Editing a minibinder against a DUF4174 domain-containing protein

Target, a DUF4174 domain-containing protein from Gammaproteobacteria: MKRALIPCALAVIALTQTAIANNDELTDLQELIWENRIIVVNSEQNSDKLTDLFSQANHGIIDRDVIWFVLSDNDIQTNYQGAISPNFLSRVKSQYQLSNNEVILIGKDGGLKERISGLDLERLFNDIDRMPMRIREMRD

Starting binder, 89 residues: MLEELKEKAAKALKEDPEFDKLLMYLVMAGMKADRFYKKYGKDSPKYKKKMEKARKAFDKFVSKLGYDSKKFSDDEVIGFAKKMAKYFQ

In silico complex, binder last:
């Protein structure tokens, strides 16, 4: 039984906290910049396959400080460890006008670095590795 | 004092790779704090948490230059991070 402990544990904590604690939910991608790079995939189909691709690449994901989201009609798959606002899905789709099967890459500075059709992690990792902050991160 | 710090930081960047990484992390934390201040306001726990991180990064950086981080206000810390961001473009 590999139930995600994060939803259960966060739900218990959130239910015992004040209304101010409910403001700990992730409401938009702008809360992640300057700490993380962001990959968003909008897919009405194949969300499980896309999530598996991210999971298989987890070392490269963590090494690059990437938070990823696979969006479908009513569900979000992600490596984000916190609670996510109910409005997050619709807000992100509207903000970036994401079509089905579109993928975006957002840099640590919040800039839209790439918009492509279909998930190509090798391409996205190469894009990240050319960014000035990533080059500095890789220095010893 | 802030202008003197900026000049010493720019010089240190040319001379010591450790300063480059310390300043990068200070810039990231300060820019994060600035965004959270604008979104949530100075009294928000979310902002205060990010500002604490910016303060720790600032202390690490300026202590190596011989400055006492406590002599700088929160606005000065964020302002320094914003000014130094140009060295990472």
């Amino acid at each position: 039984m590999k139930r995600a402990l994060i939803p259960c544990a966060l739900a218990v904590i959130a239910l015992t906290q004040t209304a101010i604690a409910n403001n700990d939910e992730l409401t938009d991608l702008q809360e992640l910049i300057w700490e993380n790079r962001i990959i968003v995939v909008n897919s009405e189909q194949n969300s499980d396959k896309l999530t598996d691709l991210f999971s298989q690449a987890n070392h490269g994901i963590i090494d690059r400080d990437v938070i990823w989201f696979v969006l479908s009609d009513n569900d979000i798959q992600t490596n984000y460890q916190g609670a996510i606002s109910p409005n997050f899905l619709s807000r992100v789709k509207s903000q970036y006008q994401l079509s089905n099967n579109e993928v975006i890459l957002i840099g640590k500075d919040g800039g839209l670095k790439e918009r492509i059709s279909g998930l190509d992690l090798e391409r996205l990792f190469n894009d990240i590795d050319r960014m000035p902050m990533r080059i500095r991160e890789m220095r010893d | 004092m802030l202008e003197e710090l900026k000049e010493k930081a720019a010089k240190a960047l040319k001379e010591d790779p450790e300063f480059d990484k310390l300043l990068m992390y200070l810039v990231m934390a300060g820019m994060k704090a600035d965004r959270f201040y604008k979104k949530y306001g100075k009294d928000s726990p979310k902002y205060k948490k990010k500002m604490e991180k910016a303060r720790k990064a600032f202390d690490k950086f300026v202590s190596k230059l011989g400055y006492d981080s406590k002599k700088f206000s929160d606005d000065e810390v964020i302002g320094f991070a914003k000014k130094m961001a140009k060295y990472f473009q």

The target site joins two stretches of chain. One surrounds I33 and W34 with the acidic D24, D28, E31 and E35; the other presents M133, R136, E137 and R139. The binder meets both mainly with its second helix, aided by its third helix and C-terminal loop. All structures and binding effects here are computed predictions, and none has been measured.

1. Which direction does predicted binding move with M24S, F36V and F88Y? Sharply downward. In the starting binder, M24 rests against target R136 and E137, F36 against target E31, and F88 against target R136. The edits shrink two side chains on the second helix and add a hydroxyl in the loop. The variant cannot be placed reliably on the target, so no single edit can be blamed. The starting design remains the current lead.

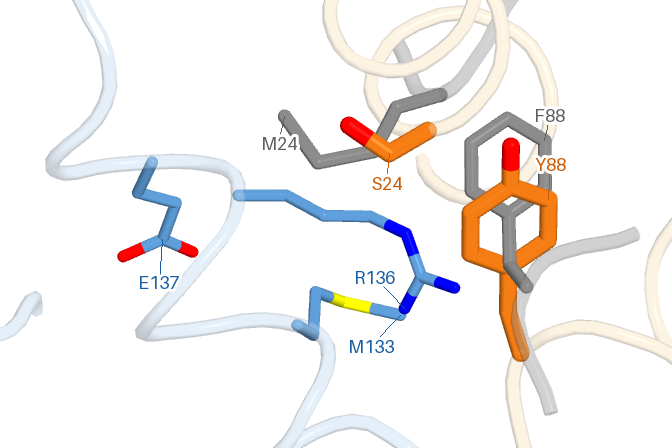
F88Y and M24S beside target M133, R136 and E137, with old side chains gray, new ones orange and target residues blue. Only one of the repeated predictions is pictured each time, with dashes for its possible hydrogen bonds; the text follows the consensus of the predictions, so the two can differ.

2. Do D20Q, M28V and K39S make this binder stickier to the target? No, it is predicted to be far less sticky. Binder D20 forms salt bridges with target R136 and R139, M28 lies against target K108 and M133, and K39 reaches target T27 and E31. Removing charges and shortening the methionine plausibly loosens the helix along its length, but there is no dependable bound structure to check.

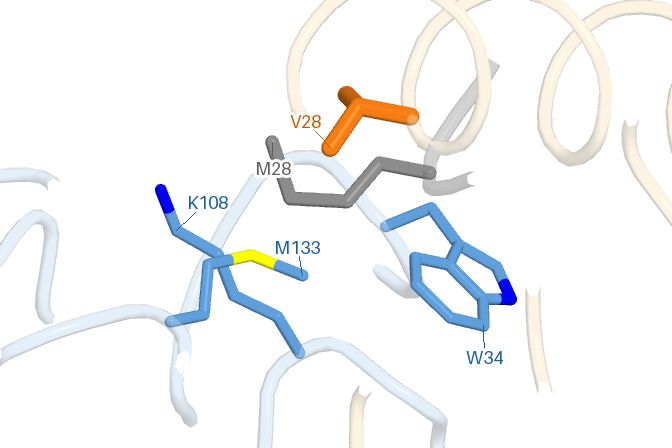
M28V with target W34, K108 and M133.

3. Does the L23D, K32R and R35L variant represent an improvement? No; modelled binding is neither better nor worse. Binder D23 gains a salt bridge to target R136, and R32 preserves the lysine's contacts. Binder L35 still meets target I33 but gives up the hydrogen bond to Q30. Packing around target W34 grows, while binder K50 and K53 lose their salt bridges to target E35. Gains and losses may cancel, and the edits are not kept.

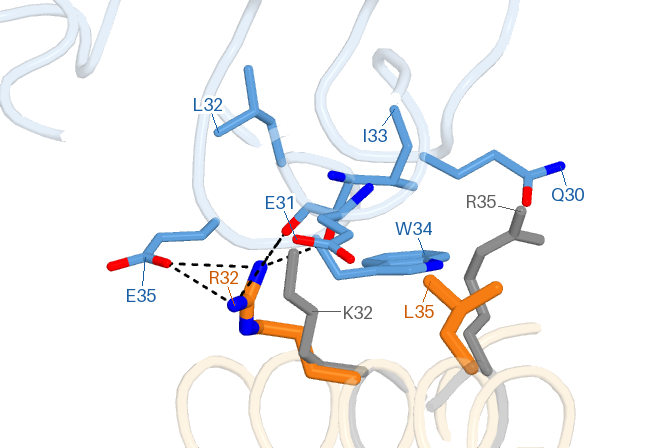
K32R and R35L along the target stretch from Q30 to E35.

4. Does M24S alone weaken or strengthen the predicted association? It weakens it greatly. Methionine lies against target R136 and E137, whereas the short serine only grazes M133 and R136. Nearby, binder K21 loses its hold on target E137 and R139. The reach of a long, nonpolar side chain seems important, and this edit could be enough to account for trial 1.

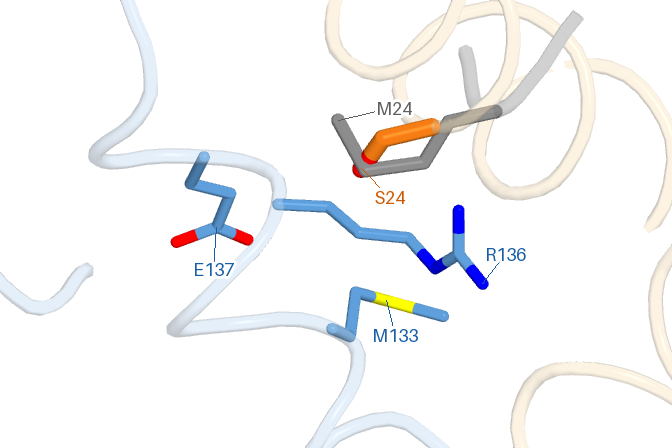
M24S facing target M133, R136 and E137.

5. Which direction does computed binding move with M24K? Steeply downward. Lysine is about as long as methionine, yet no trustworthy complex emerges. Length alone is therefore insufficient: a positive charge is probably unwelcome in the packing beside target R136, even with E137 nearby. The starting design is still the current lead.

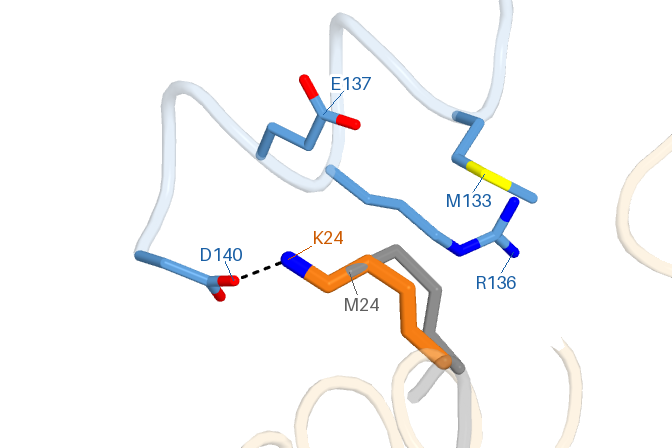
M24K near target M133, R136, E137 and D140.

6. Do K32R, K39R and Q89K make the binder stickier? Yes, stickier in the prediction, and this variant becomes the current lead. Binder R39 keeps the hydrogen bond to target T27 and the salt bridge to E31, and adds a bridge to D28. Arginine's broad charged group is well suited to spanning neighbouring acids. Binder R32 stays paired with target E35, while K89 only brushes the target. Binder V27, M28 and A85 also settle against target W34. The credit belongs to the three edits together.

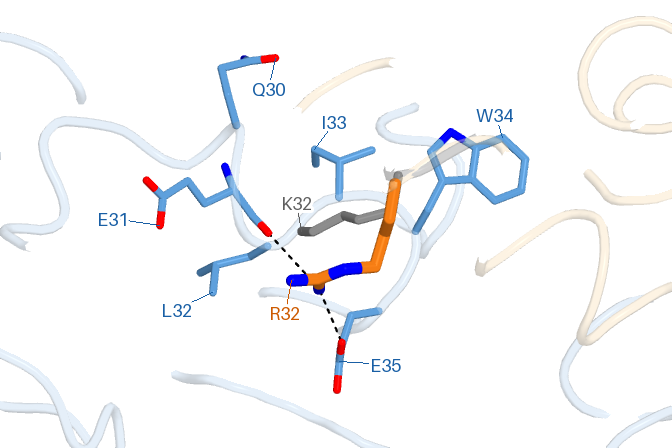
K32R beside target E31, I33, W34 and E35.

7. Is the M28I, Y40K and F88Q variant an improvement? No; expected binding is about level with the current lead, which stays. Binder I28 retains target W34 but no longer reaches K108 or M133. Binder K40 replaces tyrosine's hydrogen bond to target E31 with a salt bridge, and Q88 hydrogen-bonds to target R136 while leaning on W34 and M133. These new contacts may offset the lost packing.

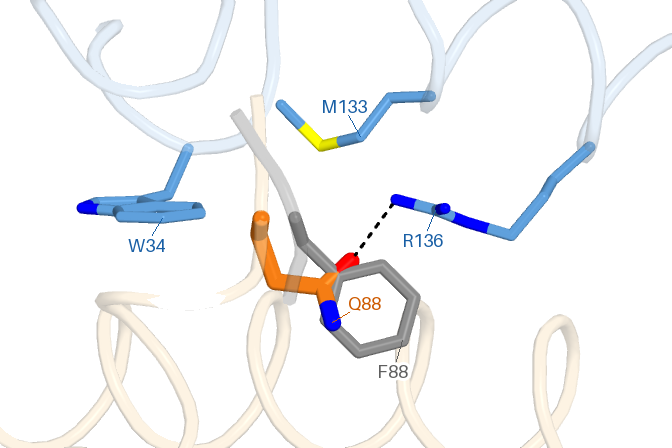
F88Q with target W34, M133 and R136.

8. Do D20N, M28L and K46S weaken or strengthen the association? They weaken it severely, as modelled. Neutral binder N20 makes a hydrogen bond to target R136 in place of salt bridges to R136 and R139. On the third helix, S46 gives up the bridges to target D24 and E31, and binder L28 falls short of target K108. Lost charge pairing on both sides of the site is a likely cause, though the edits are not separated.

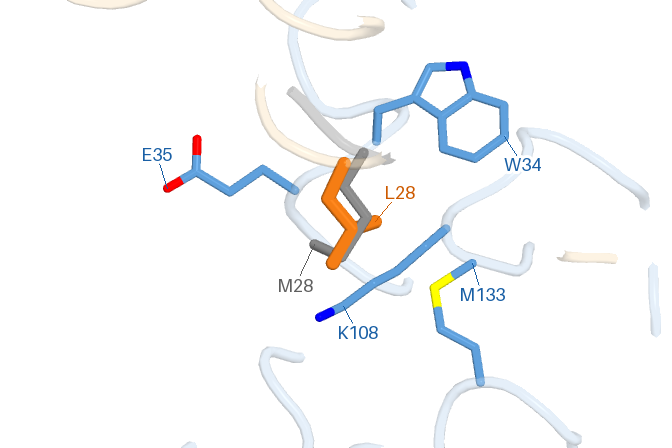
M28L among target W34, E35, K108 and M133.

9. Which direction does predicted binding move with R39T? Downward. The arginine engages target T27, D28 and E31, but threonine, short and uncharged, makes no lasting contact. Binder V27 and A85 also slip away from target W34. This single edit suggests that the acidic patch needs a long, positive side chain, and the current lead keeps R39.

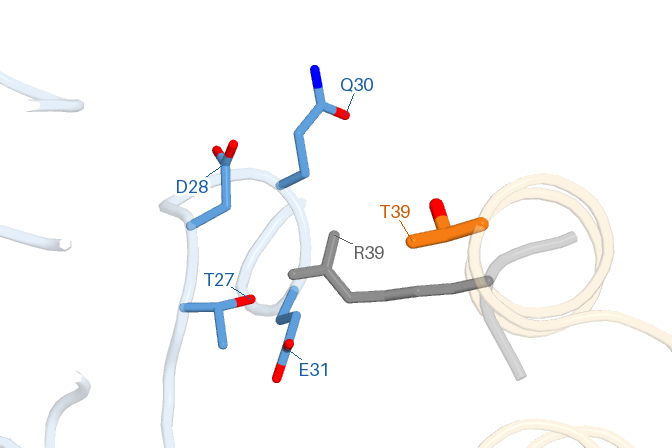
R39T opposite target T27, D28, Q30 and E31.

10. Does R35L make the binder stickier? Yes, it is computed to be stickier, and the edit joins the current lead. Arginine's hydrogen bonds to target Q30 and its packing against I33 disappear, and leucine only skims Q30 and E31, so the local contacts do not explain the gain. The benefit may be indirect: binder R32 adds a hydrogen bond to the backbone of target I33, and binder F88 reaches target M133. The variant carrying this edit in trial 3 shows no gain, so context may matter.

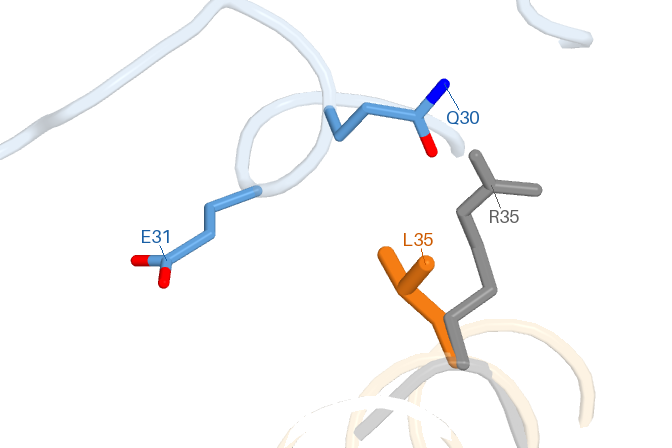
R35L near target Q30 and E31, with the old binder laid onto the new pose.

11. Does the M31Y, F36S and K89N variant improve binding? No, the prediction is a large regression. Binder Y31 still meets target W34, but S36 loses phenylalanine's contact with target E31, and N89 leaves target D109 for a glancing touch on P132. Binder R39 also stops packing against target E31. Both variants that shrink F36 fare badly, which hints that its ring is useful, but each carries other edits.

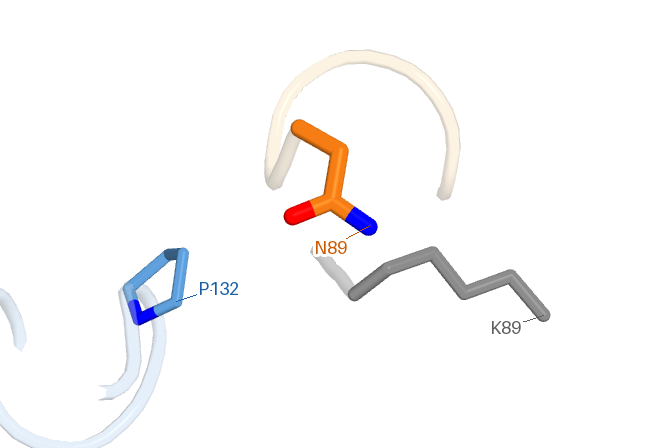
K89N near target P132, with the old binder overlaid on the new pose.

12. Do Y37K, R39K and K89F weaken or strengthen the modelled association? They weaken it. Binder position 37 has no stable target contact before or after. Binder K39 keeps the salt bridge to target D28 but loses the bridge to E31 and the hydrogen bond to T27. Binder F89 adds packing against target W34 and M133 without rescuing the variant. In light of trial 9, losing the arginine is the likeliest cause.

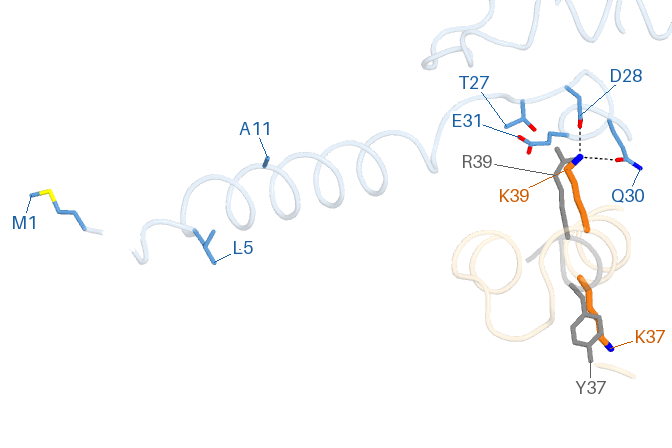
R39K and Y37K, with target residues including T27, D28, Q30 and E31.

13. Which direction does expected binding move with K86P? Nowhere; it stays flat. Neither lysine nor proline makes a lasting target contact from this spot on the binder's fourth helix. Proline often disrupts helices, but so near the chain's end it probably has little to disturb. The current lead is unchanged.

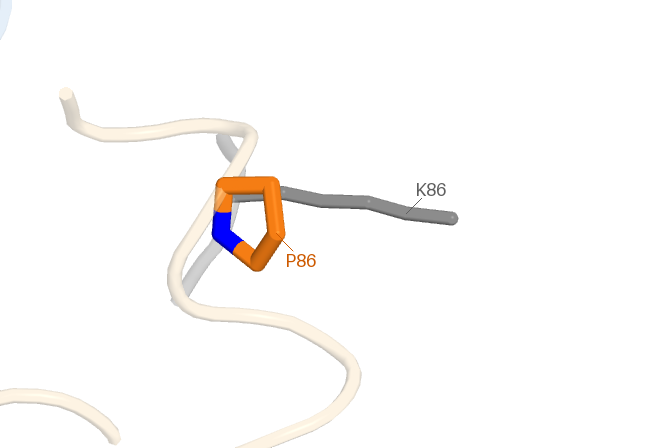
K86P, with no target residue close enough to be drawn.

14. Do M24H, R32E and Y40F make the binder stickier? No, much less sticky by prediction. Binder E32 puts a negative charge beside target E35, where arginine forms a salt bridge, and loses the hydrogen bonds to the backbone of target E31 and I33. Binder H24 keeps methionine's packing partners and adds a hydrogen bond to target E137, while F40 lacks the hydroxyl that bonds to target E31. The charge reversal is the most plausible cause, though the other edits may contribute.

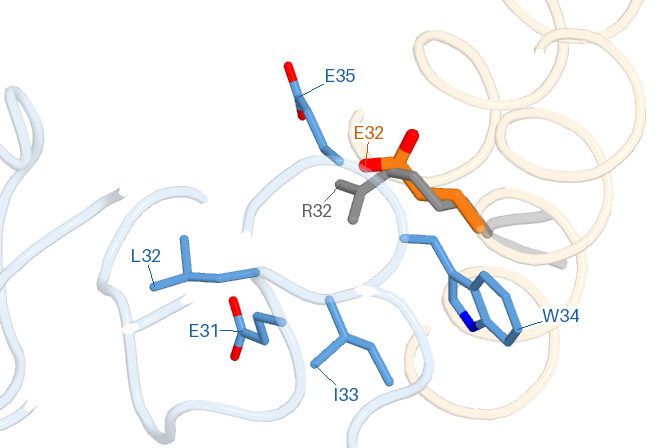
R32E alongside the target stretch from E31 to E35.

15. Does the M28K, M31D and K38S variant represent an improvement? No, it is a major regression in computed binding, with no reliable bound arrangement. In the current lead, M28 and M31 both cover target W34, and M28 also meets target K108 and M133; binder K38 has no steady partner on the target. Charged groups are costly to bury, so replacing both methionines probably spoils the nonpolar patch around the tryptophan.

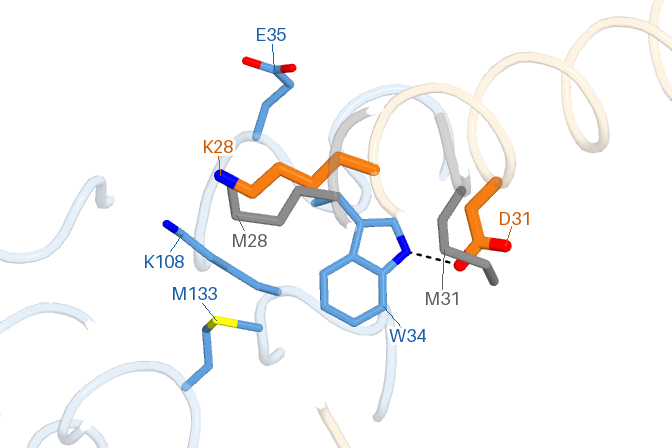
M28K and M31D with target W34, E35, K108 and M133.

16. Do E7K, A9T and Y40K weaken or strengthen the predicted association? They strengthen it, and all three enter the current lead. Binder K40 trades tyrosine's contacts with target E31 for a salt bridge to target D24, although binder R39 loses its hydrogen bond to target T27. On the first helix, K7 and T9 make no lasting target contact. The new bridge or the extra positive charge may suit the acidic surface, but Y40K is never tried alone and also appears in the level result of trial 7.

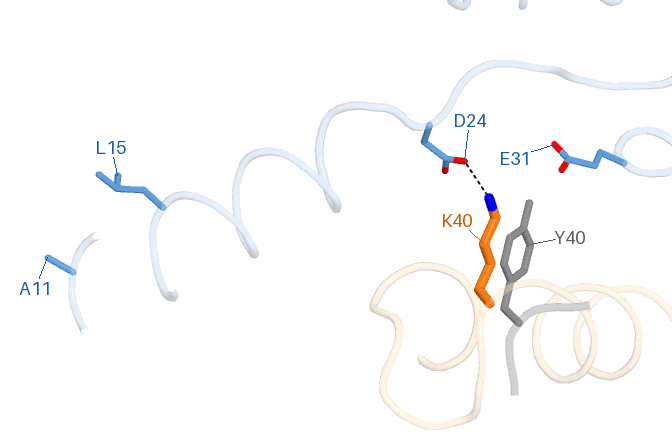
Y40K with target A11, L15, D24 and E31.

The design from trial 16 is the best overall. It carries E7K, A9T, K32R, R35L, K39R, Y40K and Q89K, and is predicted to bind far better than the start, through a confidently modelled interface.

Final binder: MLEELKKKTAKALKEDPEFDKLLMYLVMAGMRADLFYKRKGKDSPKYKKKMEKARKAFDKFVSKLGYDSKKFSDDEVIGFAKKMAKYFK

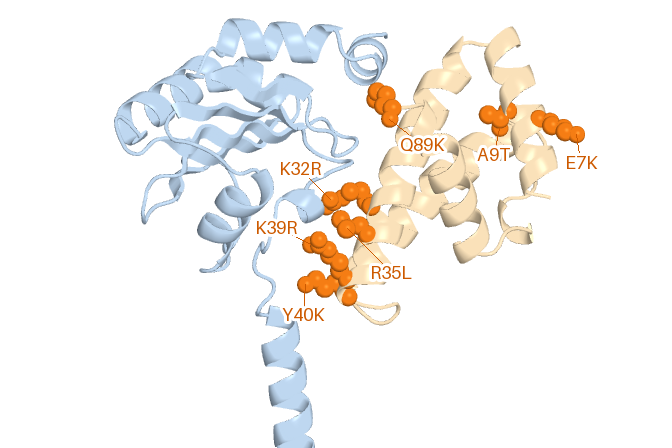
The whole final complex, with the target pale blue, the binder pale orange and side chains that differ from the start as orange spheres.

For this target, the predictions favor a nonpolar centre flanked by complementary charges. In the centre, binder M24 lies against target M133, R136 and E137, while binder V27, M28, M31, A85 and F88 gather around target W34. Toward the target's acids, long positive side chains are favored: binder R32 for target E35, R39 for target D28 and E31, and K40 and K46 for target D24. On the other side, acidic binder D20 pairs with target R136 and R139.

Single edits give the firmest support, favoring methionine over serine or lysine at binder position 24, arginine over threonine at 39, and leucine over arginine at 35. Combined edits suggest, less certainly, avoiding an acid at binder position 32, charges at 28 and 31, a small side chain at 36, and the loss of charge at 20 and 46.